The target is a DUF2283 domain-containing protein from Oscillatoriales, and its sequence may represent a single domain. The site lies across several β-strands and adjoining loops, where hydrophobic side chains sit among acidic ones and arginines.

The target sequence is: MEITVDNAVDAAYIRLSSSEIVDSETVSDDIIFDYDKDDRVIGVEVLRFSRQQLDNLLKTIPFESESQKSELINLWNFKRAIA

The starting binder is an antibody Fv: VH: EVQLVQSGAEVKKPGASVKVSCKASGYTFTRFIIYWVRQAPGQGLEWIGEIYPDDGETNFNEKFKSRATLTVDTSTSTAYLELSSLRSEDTAVYYCARESFHTYWGQGTLVTVSS VL: DIQMTQSPSSLSASVGDRVTITCKASQNINENLAWFQQKPGKAPKGLIRSFSILQSGVPSRFSGSGSGTDFTLTISSLQPEDFATYYCQQHNSVPYTFGQGTKVEIK

Computed backbone of the complex, before any changes:
């Protein structure tokens, strides 16, 4: 899992897997899901990164495991601390 | 479906002004920066500037700052580029784009400046 | 302003070839590089942002690598629809400058 922050647009990209992106969906005003061919969420674009609450993101993403969720929490907190 | 639809081609004389529109649909207009790029015939891409639709803040390439104005109308989800004091070297296709990890472009607007 | 220099300016390749295009920045741009594809008479199309993140609908044969000042776009197996001009753009510092372009021609 990787998180990439783009300060030019105040957004972050969360890469959940390396599969090909075949479709995207706006799931809320600040959250966009990228899907593979099997309708798995493989990437997440988060707008207004500096203003986002992690709890809302955790409720929105359909994690495949608790370890995936824990990895996101750690990476997010690290990226917010150095942002 | 995200779409950016630009106004039609323009023919102008030197010294005139042009205003190009860019109507956005299929997304929340105020959540994304709009930037403008031009391409002279047979040439590469030149970044003009950007506007934040939520507060109207702008950043410009200094080359254009004295002649370019960027505005938005959030009620119609439309961005505008106005370029004044036109010269023949301003002849180009002008593009708007929605800046994000998934960038979408308008179809372009040809502006021809000739005497 | 940050100058972006692409290499090569043009190339010819056969279907199935691996194609590599480089982009050099005149100063450090961290990971803030985007790639665009433009076909004749069409608007540019976003391929990659933040040096390696593919846009939706972009085939996995496209990839990006690099950091700092040196970046690479790779097409692992060139297809007929990949005939186009490719541009890099830095999104680190205003003005967000483009490279001069690389024209890819199919033999």
């Amino acid at each position: 899992m990787e998180i990439t922050v783009d300060n030019a647009v105040d957004a972050a990209y969360i890469r959940l897997s390396s599969s090909e992106i075949v479709d995207s969906e706006t799931v809320s005003d600040d959250i966009i899901f990228d899907y593979d061919k099997d309708d798995r969420v493989i990437g997440v674009e988060v707008l207004r990164f500096s203003r986002q609450q992690l709890d809302n993101l955790l409720k929105t993403i359909p994690f495949e495991s608790e370890s995936q969720k824990s990895e996101l929490i750690n990476l997010w907190n690290f990226k917010r601390a150095i942002a | 479906e995200v779409q950016l639809v630009q106004s039609g081609a323009e023919v102008k004389k030197p010294g005139a002004s042009v205003k190009v529109s860019c109507k956005a649909s299929g997304y929340t207009f105020t959540r994304f920066i709009i930037y403008w790029v031009r391409q002279a015939p047979g040439q590469g891409l030149e970044w003009i500037g950007e506007i934040y639709p939520d507060d109207g803040e702008t950043n410009f390439n200094e080359k254009f700052k004295s002649r370019a104005t960027l505005t938005v109308d959030t009620s119609t989800s439309t961005a505008y580029l106005e370029l004044s004091s036109l010269r023949s070297e301003d002849t180009a296709v002008y593009y708007c784009a929605r800046e994000s990890f998934h960038t979408y472009w308008g179809q372009g607007t040809l502006v021809t400046v000739s005497s | 302003d940050i100058q972006m220099t692409q290499s090569p300016s043009s190339l010819s390749a056969s279907v199935g070839d691996r194609v590599t295009i480089t982009c050099k920045a005149s100063q450090n741009i961290n990971e803030n590089l985007a790639w665009f594809q433009q076909k004749p008479g069409k608007a540019p199309k976003g391929l990659i942002r933040s040096f390696s993140i593919l846009q939706s609908g972009v085939p996995s044969r496209f990839s990006g690598s690099g950091s700092g000042t040196d970046f690479t776009l790779t097409i692992s197996s060139l297809q007929p629809e990949d005939f186009a001009t490719y541009y890099c753009q830095q999104h680190n510092s205003v003005p967000y400058t483009f490279g001069q372009g690389t024209k890819v021609e199919i033999k």

Heavy- and light-chain residues carry the prefixes H: and L:, target residues carry none, and numbering is sequential along each chain. All structures and binding effects described here are computed, not measured. The starting Fv serves as the initial lead.

The first design combines H:D54E in CDR-H2 with H:E99D in CDR-H3. H:D54 has no steady contact with the target, while H:E99 rests against V9. The resulting complex is predicted to be far looser than that of the current lead. No reliable pose emerges, and the contacts do not explain why two substitutions that conserve charge fare so poorly.

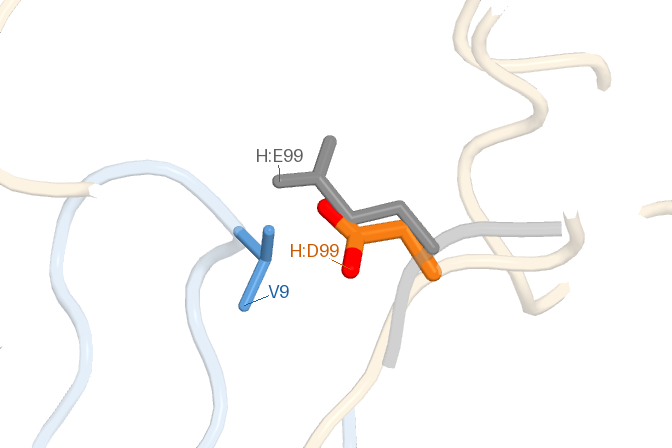
H:E99D is shown beside V9, with the old side chain in gray, the new one in orange and the target in blue, as in all close-ups. Only one of the repeated predictions is pictured each time, with dashes for its possible hydrogen bonds; the text follows the consensus of the predictions, so the two can differ.

The next design carries H:R31F and H:F101Y. In CDR-H1, H:R31 forms salt bridges with D29 and D30 and lies against L47 and the like-charged R48. In CDR-H3, H:F101 contacts D6, A11, A12, Y13 and E45, and its backbone hydrogen-bonds to E45. Through these mutations, predicted affinity falls sharply. H:F31 touches only D29, H:Y101 loses A12, and L:I53 leaves T4. Losing the charge pairing with the acidic loop may contribute, and new bonds from H:D54 to R51 and from H:H102 to S24 and E45 apparently do not compensate.

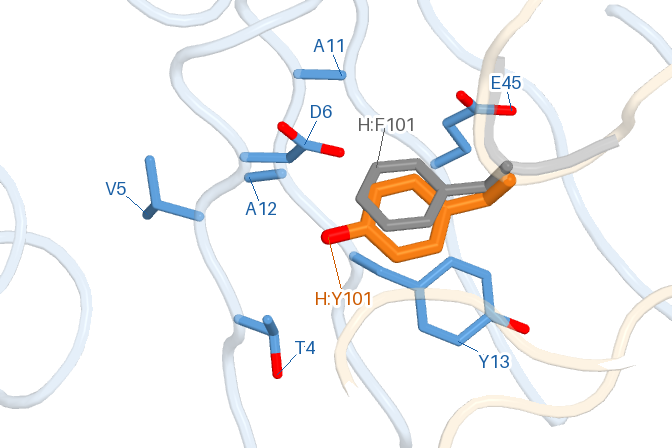
H:F101Y is shown with T4, V5, D6, A11, A12, Y13 and E45.

H:T28I and L:S56N alter a CDR-H1 threonine that hydrogen-bonds to D29 and a CDR-L2 serine that rests on I21. After these mutations, predicted affinity is higher. H:I28 trades the hydrogen bond for packing against D29, while L:N56 keeps I21 and adds a hydrogen bond to S24. The longer reach of the amide may help, although the two effects cannot be separated. Both mutations are carried forward.

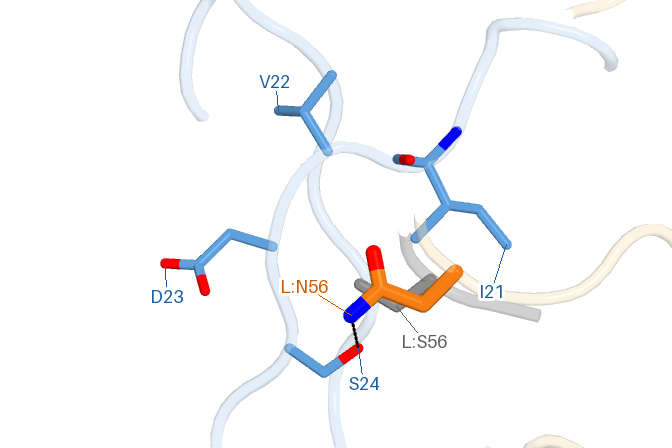
L:S56N is shown with I21, V22, D23 and S24.

The following design combines L:E31I, L:N56S and L:H91Y. L:E31, in CDR-L1, has no steady contact, L:N56 engages I21 and S24, and L:H91, in CDR-L3, hydrogen-bonds to D6. With these mutations, predicted binding comes out much weaker than for the current lead. The complex cannot be modelled with confidence. A bulkier tyrosine may fit poorly beside D6, and serine may fall short of S24, but no one mutation can be blamed.

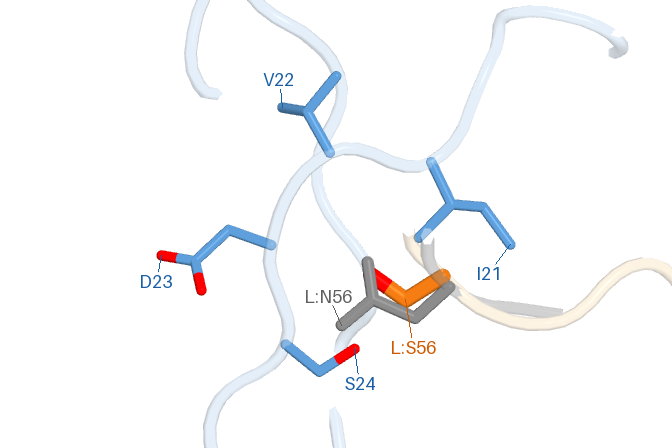
L:N56S is shown with I21, V22, D23 and S24.

H:F101H and L:I53M act on a shared patch. H:F101, which in the current lead also reaches T4, lies against Y13, and L:I53 in CDR-L2 touches both of these residues. The pair is predicted to weaken binding greatly. L:M53 extends its contacts to E2 and R15, but H:H101 keeps only Y13 and E45. The smaller, more polar ring probably covers the surface around A11 and A12 less well than phenylalanine.

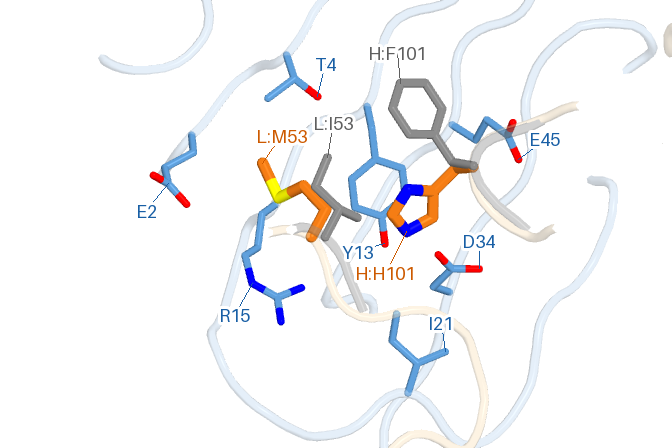
H:F101H and L:I53M are shown with E2, T4, Y13, R15, I21, D34 and E45.

H:F101L, L:N56L and L:Y96S together replace the phenyl ring on the strands, the amide bonded to S24, and a CDR-L3 tyrosine that grazes A8. This complex is likely to be far looser than that of the current lead. Its arrangement is uncertain, so any explanation is tentative: leucine lacks both the flat face of phenylalanine and the hydrogen-bonding groups of asparagine.

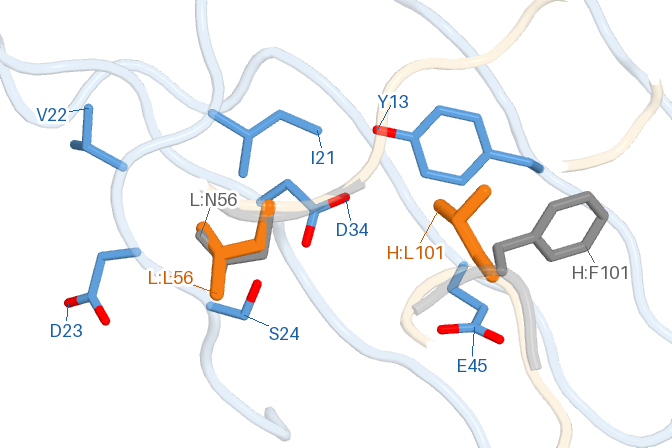
H:F101L and L:N56L are shown with Y13, I21, V22, D23, S24, D34 and E45.

Another design pairs H:F32W with H:S100R. H:F32, in CDR-H1, sits against I32 and L47, and H:S100, in CDR-H3, hydrogen-bonds to E45. Through these mutations, expected affinity drops steeply. No convincing binding mode is found. Arginine could in principle pair with E45, but both replacements add bulk, and there may be too little room for one or both.

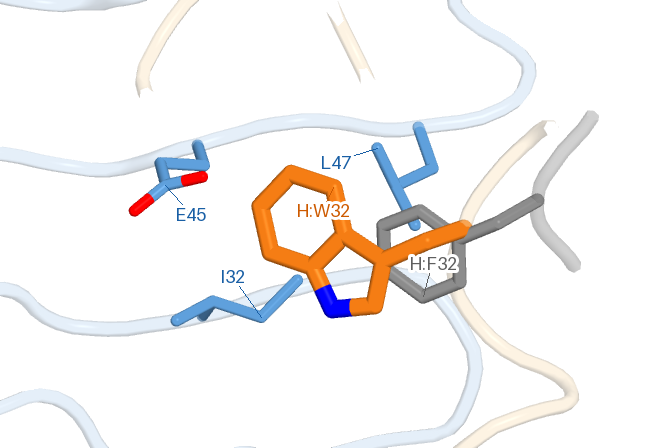
H:F32W is shown with I32, E45 and L47.

H:D54E, H:S100A and L:H91Y change an aspartate without a steady partner, the serine bonded to E45, and the histidine bonded to D6. After these mutations, predicted affinity is much lower. The binder has no well-defined placement. L:H91Y has now appeared in two poorly scoring combinations, which casts suspicion on it without isolating its effect.

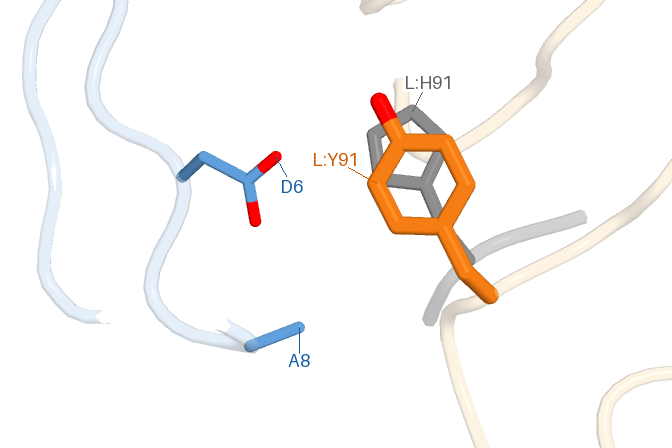
L:H91Y is shown with D6 and A8.

H:F101R alone replaces the ring that spans T4, D6, A11, A12, Y13 and E45. With this mutation, modelled binding comes out far weaker than for the current lead. No dependable pose remains. Despite the acidic residues nearby, the position appears to need a flat nonpolar group more than a positive charge.

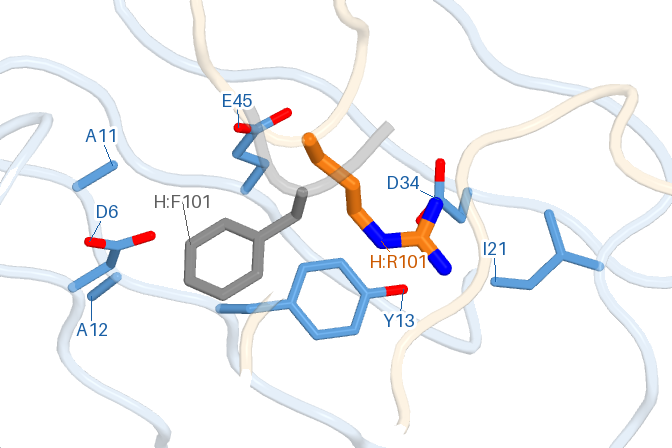
H:F101R is shown with D6, A11, A12, Y13, I21, D34 and E45.

H:S100G and L:N56S shorten the residues that hydrogen-bond to E45 and S24, respectively. Together they are predicted to weaken binding substantially. H:G100 only brushes E45, and L:S56 retains I21 alone. The loss of these hydrogen bonds may matter in this background, but the share of each mutation is unknown.

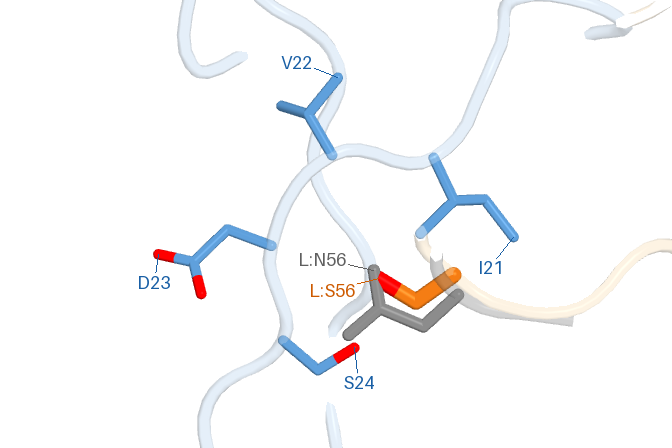
L:N56S is shown with I21, V22, D23 and S24.

L:I53T changes only the isoleucine that lies against T4 and Y13. The complex is likely to be much looser than with the current lead. L:T53 keeps Y13 but no longer reaches T4. Threonine is also β-branched, but it is shorter and polar, which suggests that hydrophobic coverage of these strands matters.

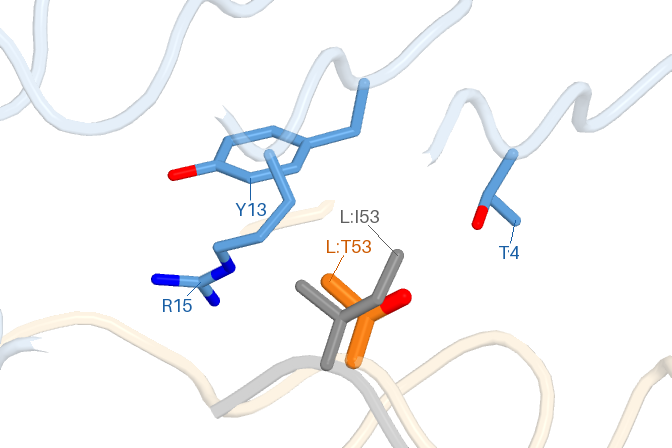
L:I53T is shown with T4, Y13 and R15.

H:S100R and H:F101A alter adjacent CDR-H3 residues, the serine bonded to E45 and the phenylalanine spread across the strands. Through these mutations, predicted affinity falls greatly. The prediction settles on no credible pose. Alanine removes the ring altogether and arginine may crowd its surroundings, so either could be responsible.

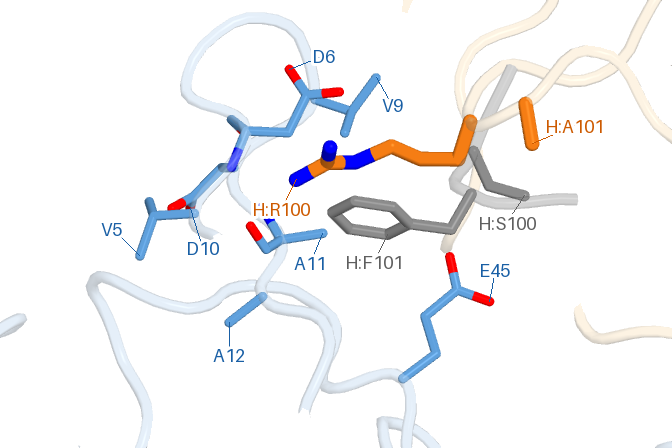
H:F101A and H:S100R are shown with V5, D6, V9, D10, A11, A12 and E45, with the variant laid onto the earlier design's pose.

H:R31Y replaces the arginine that pairs with D29 and D30 and lies along L47 and R48. After this mutation, expected affinity is far lower. The binder cannot be placed reliably. As with phenylalanine here, a neutral ring cannot form salt bridges, and their value probably outweighs any repulsion between H:R31 and R48.

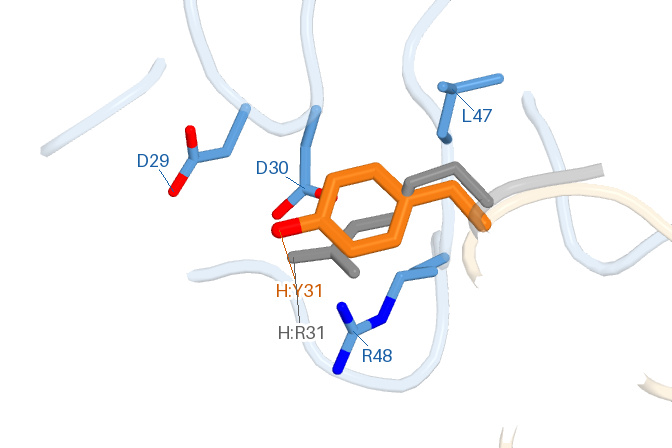
H:R31Y is shown with D29, D30, L47 and R48.

L:S52N changes a CDR-L2 serine that has no steady contact with the target. With this mutation, predicted binding comes out stronger than for the current lead. L:N52 forms hydrogen bonds with R15, including one involving backbone. The amide plausibly reaches a partner that serine cannot, at no cost to an existing contact of its own. The mutation is carried forward.

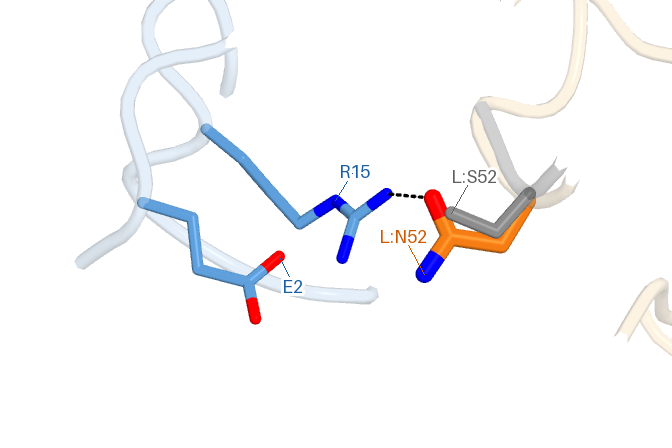
L:S52N is shown with E2 and R15.

H:D54E, H:E99D and H:S100G are then combined. In the current lead, H:D54 has no steady partner, H:E99 rests on V9, and H:S100 now only grazes E45. The three together are predicted to strengthen binding. H:E54 forms salt bridges with R48 and R51, probably helped by its extra methylene. H:D99 stays on V9, which H:G100 touches lightly, and H:F101 picks up T4, a contact that comes and goes, while losing its backbone bond to E45. Each mutation appeared earlier in an unfavorable combination, so the benefit seems to depend on context, perhaps because glycine lets CDR-H3 adjust. All three are carried forward.

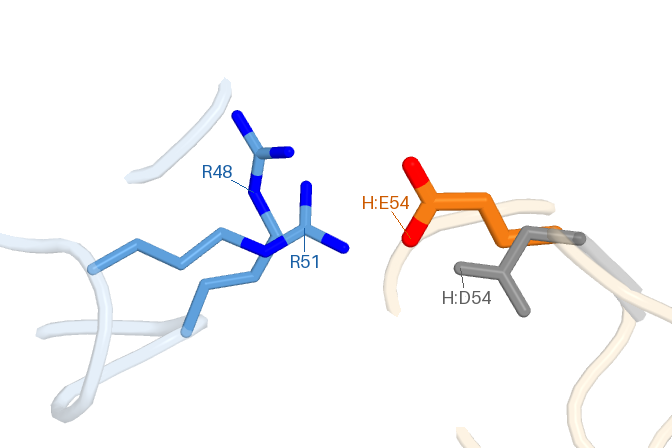
H:D54E is shown with R48 and R51.

L:R49K replaces a framework arginine that forms a salt bridge with D6. The complex is likely to be looser than with the current lead. L:K49 makes no steady contact, and the H:F32–I32, H:I33–V9 and H:E54–R48 contacts are lost, although H:F101 regains its backbone bond to E45. Charge alone seems insufficient, and the reach and shape of the guanidinium group may help hold the binder in register.

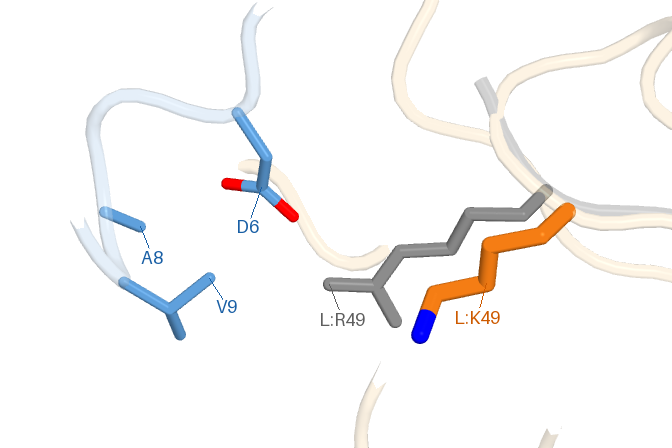
L:R49K is shown with D6, A8 and V9.

The best design overall therefore carries H:T28I, H:D54E, H:E99D, H:S100G, L:S52N and L:S56N. It is predicted to bind far better than the starting Fv, with a confidently modelled interface.

Its sequence is: VH: EVQLVQSGAEVKKPGASVKVSCKASGYIFTRFIIYWVRQAPGQGLEWIGEIYPEDGETNFNEKFKSRATLTVDTSTSTAYLELSSLRSEDTAVYYCARDGFHTYWGQGTLVTVSS VL: DIQMTQSPSSLSASVGDRVTITCKASQNINENLAWFQQKPGKAPKGLIRSFNILQNGVPSRFSGSGSGTDFTLTISSLQPEDFATYYCQQHNSVPYTFGQGTKVEIK

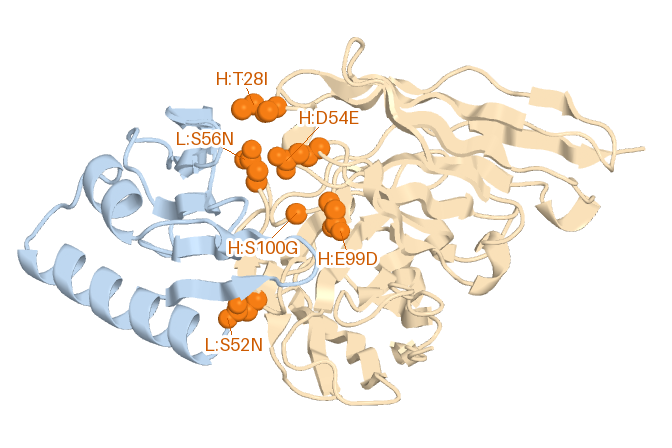
The final complex is shown with the target in pale blue, the binder in pale orange, and side chains that differ from the start as orange spheres.

The predictions favor a binder that covers the strands with nonpolar groups: phenylalanine at H:101 over A11, A12 and Y13, and isoleucine at L:53 against T4 and Y13. H:F32 on I32 and L47, and H:I33 on V9, extend this packing. Around it, they favor matched charges, with arginine at H:31 for D29 and D30, arginine at L:49 for D6, and glutamate at H:54 for R48 and R51, the last in combination with H:D99 and H:G100. H:H91 has no role here; it is L:H91 that hydrogen-bonds to D6, while H:H102 bonds to D34 and E45, and the framework residues L:G57 and L:S60 bond to I21 and E20. Asparagine is favored at L:52 and, alongside H:I28, at L:56, although their bonds to R15 and S24 do not persist in the final model.

The clearest changes to avoid, each predicted to weaken binding on its own, are arginine at H:101, tyrosine at H:31, threonine at L:53 and lysine at L:49. Other replacements of H:F101, arginine at H:100, tryptophan at H:32 and tyrosine at L:91 are disfavored less conclusively, because they appear only in combinations.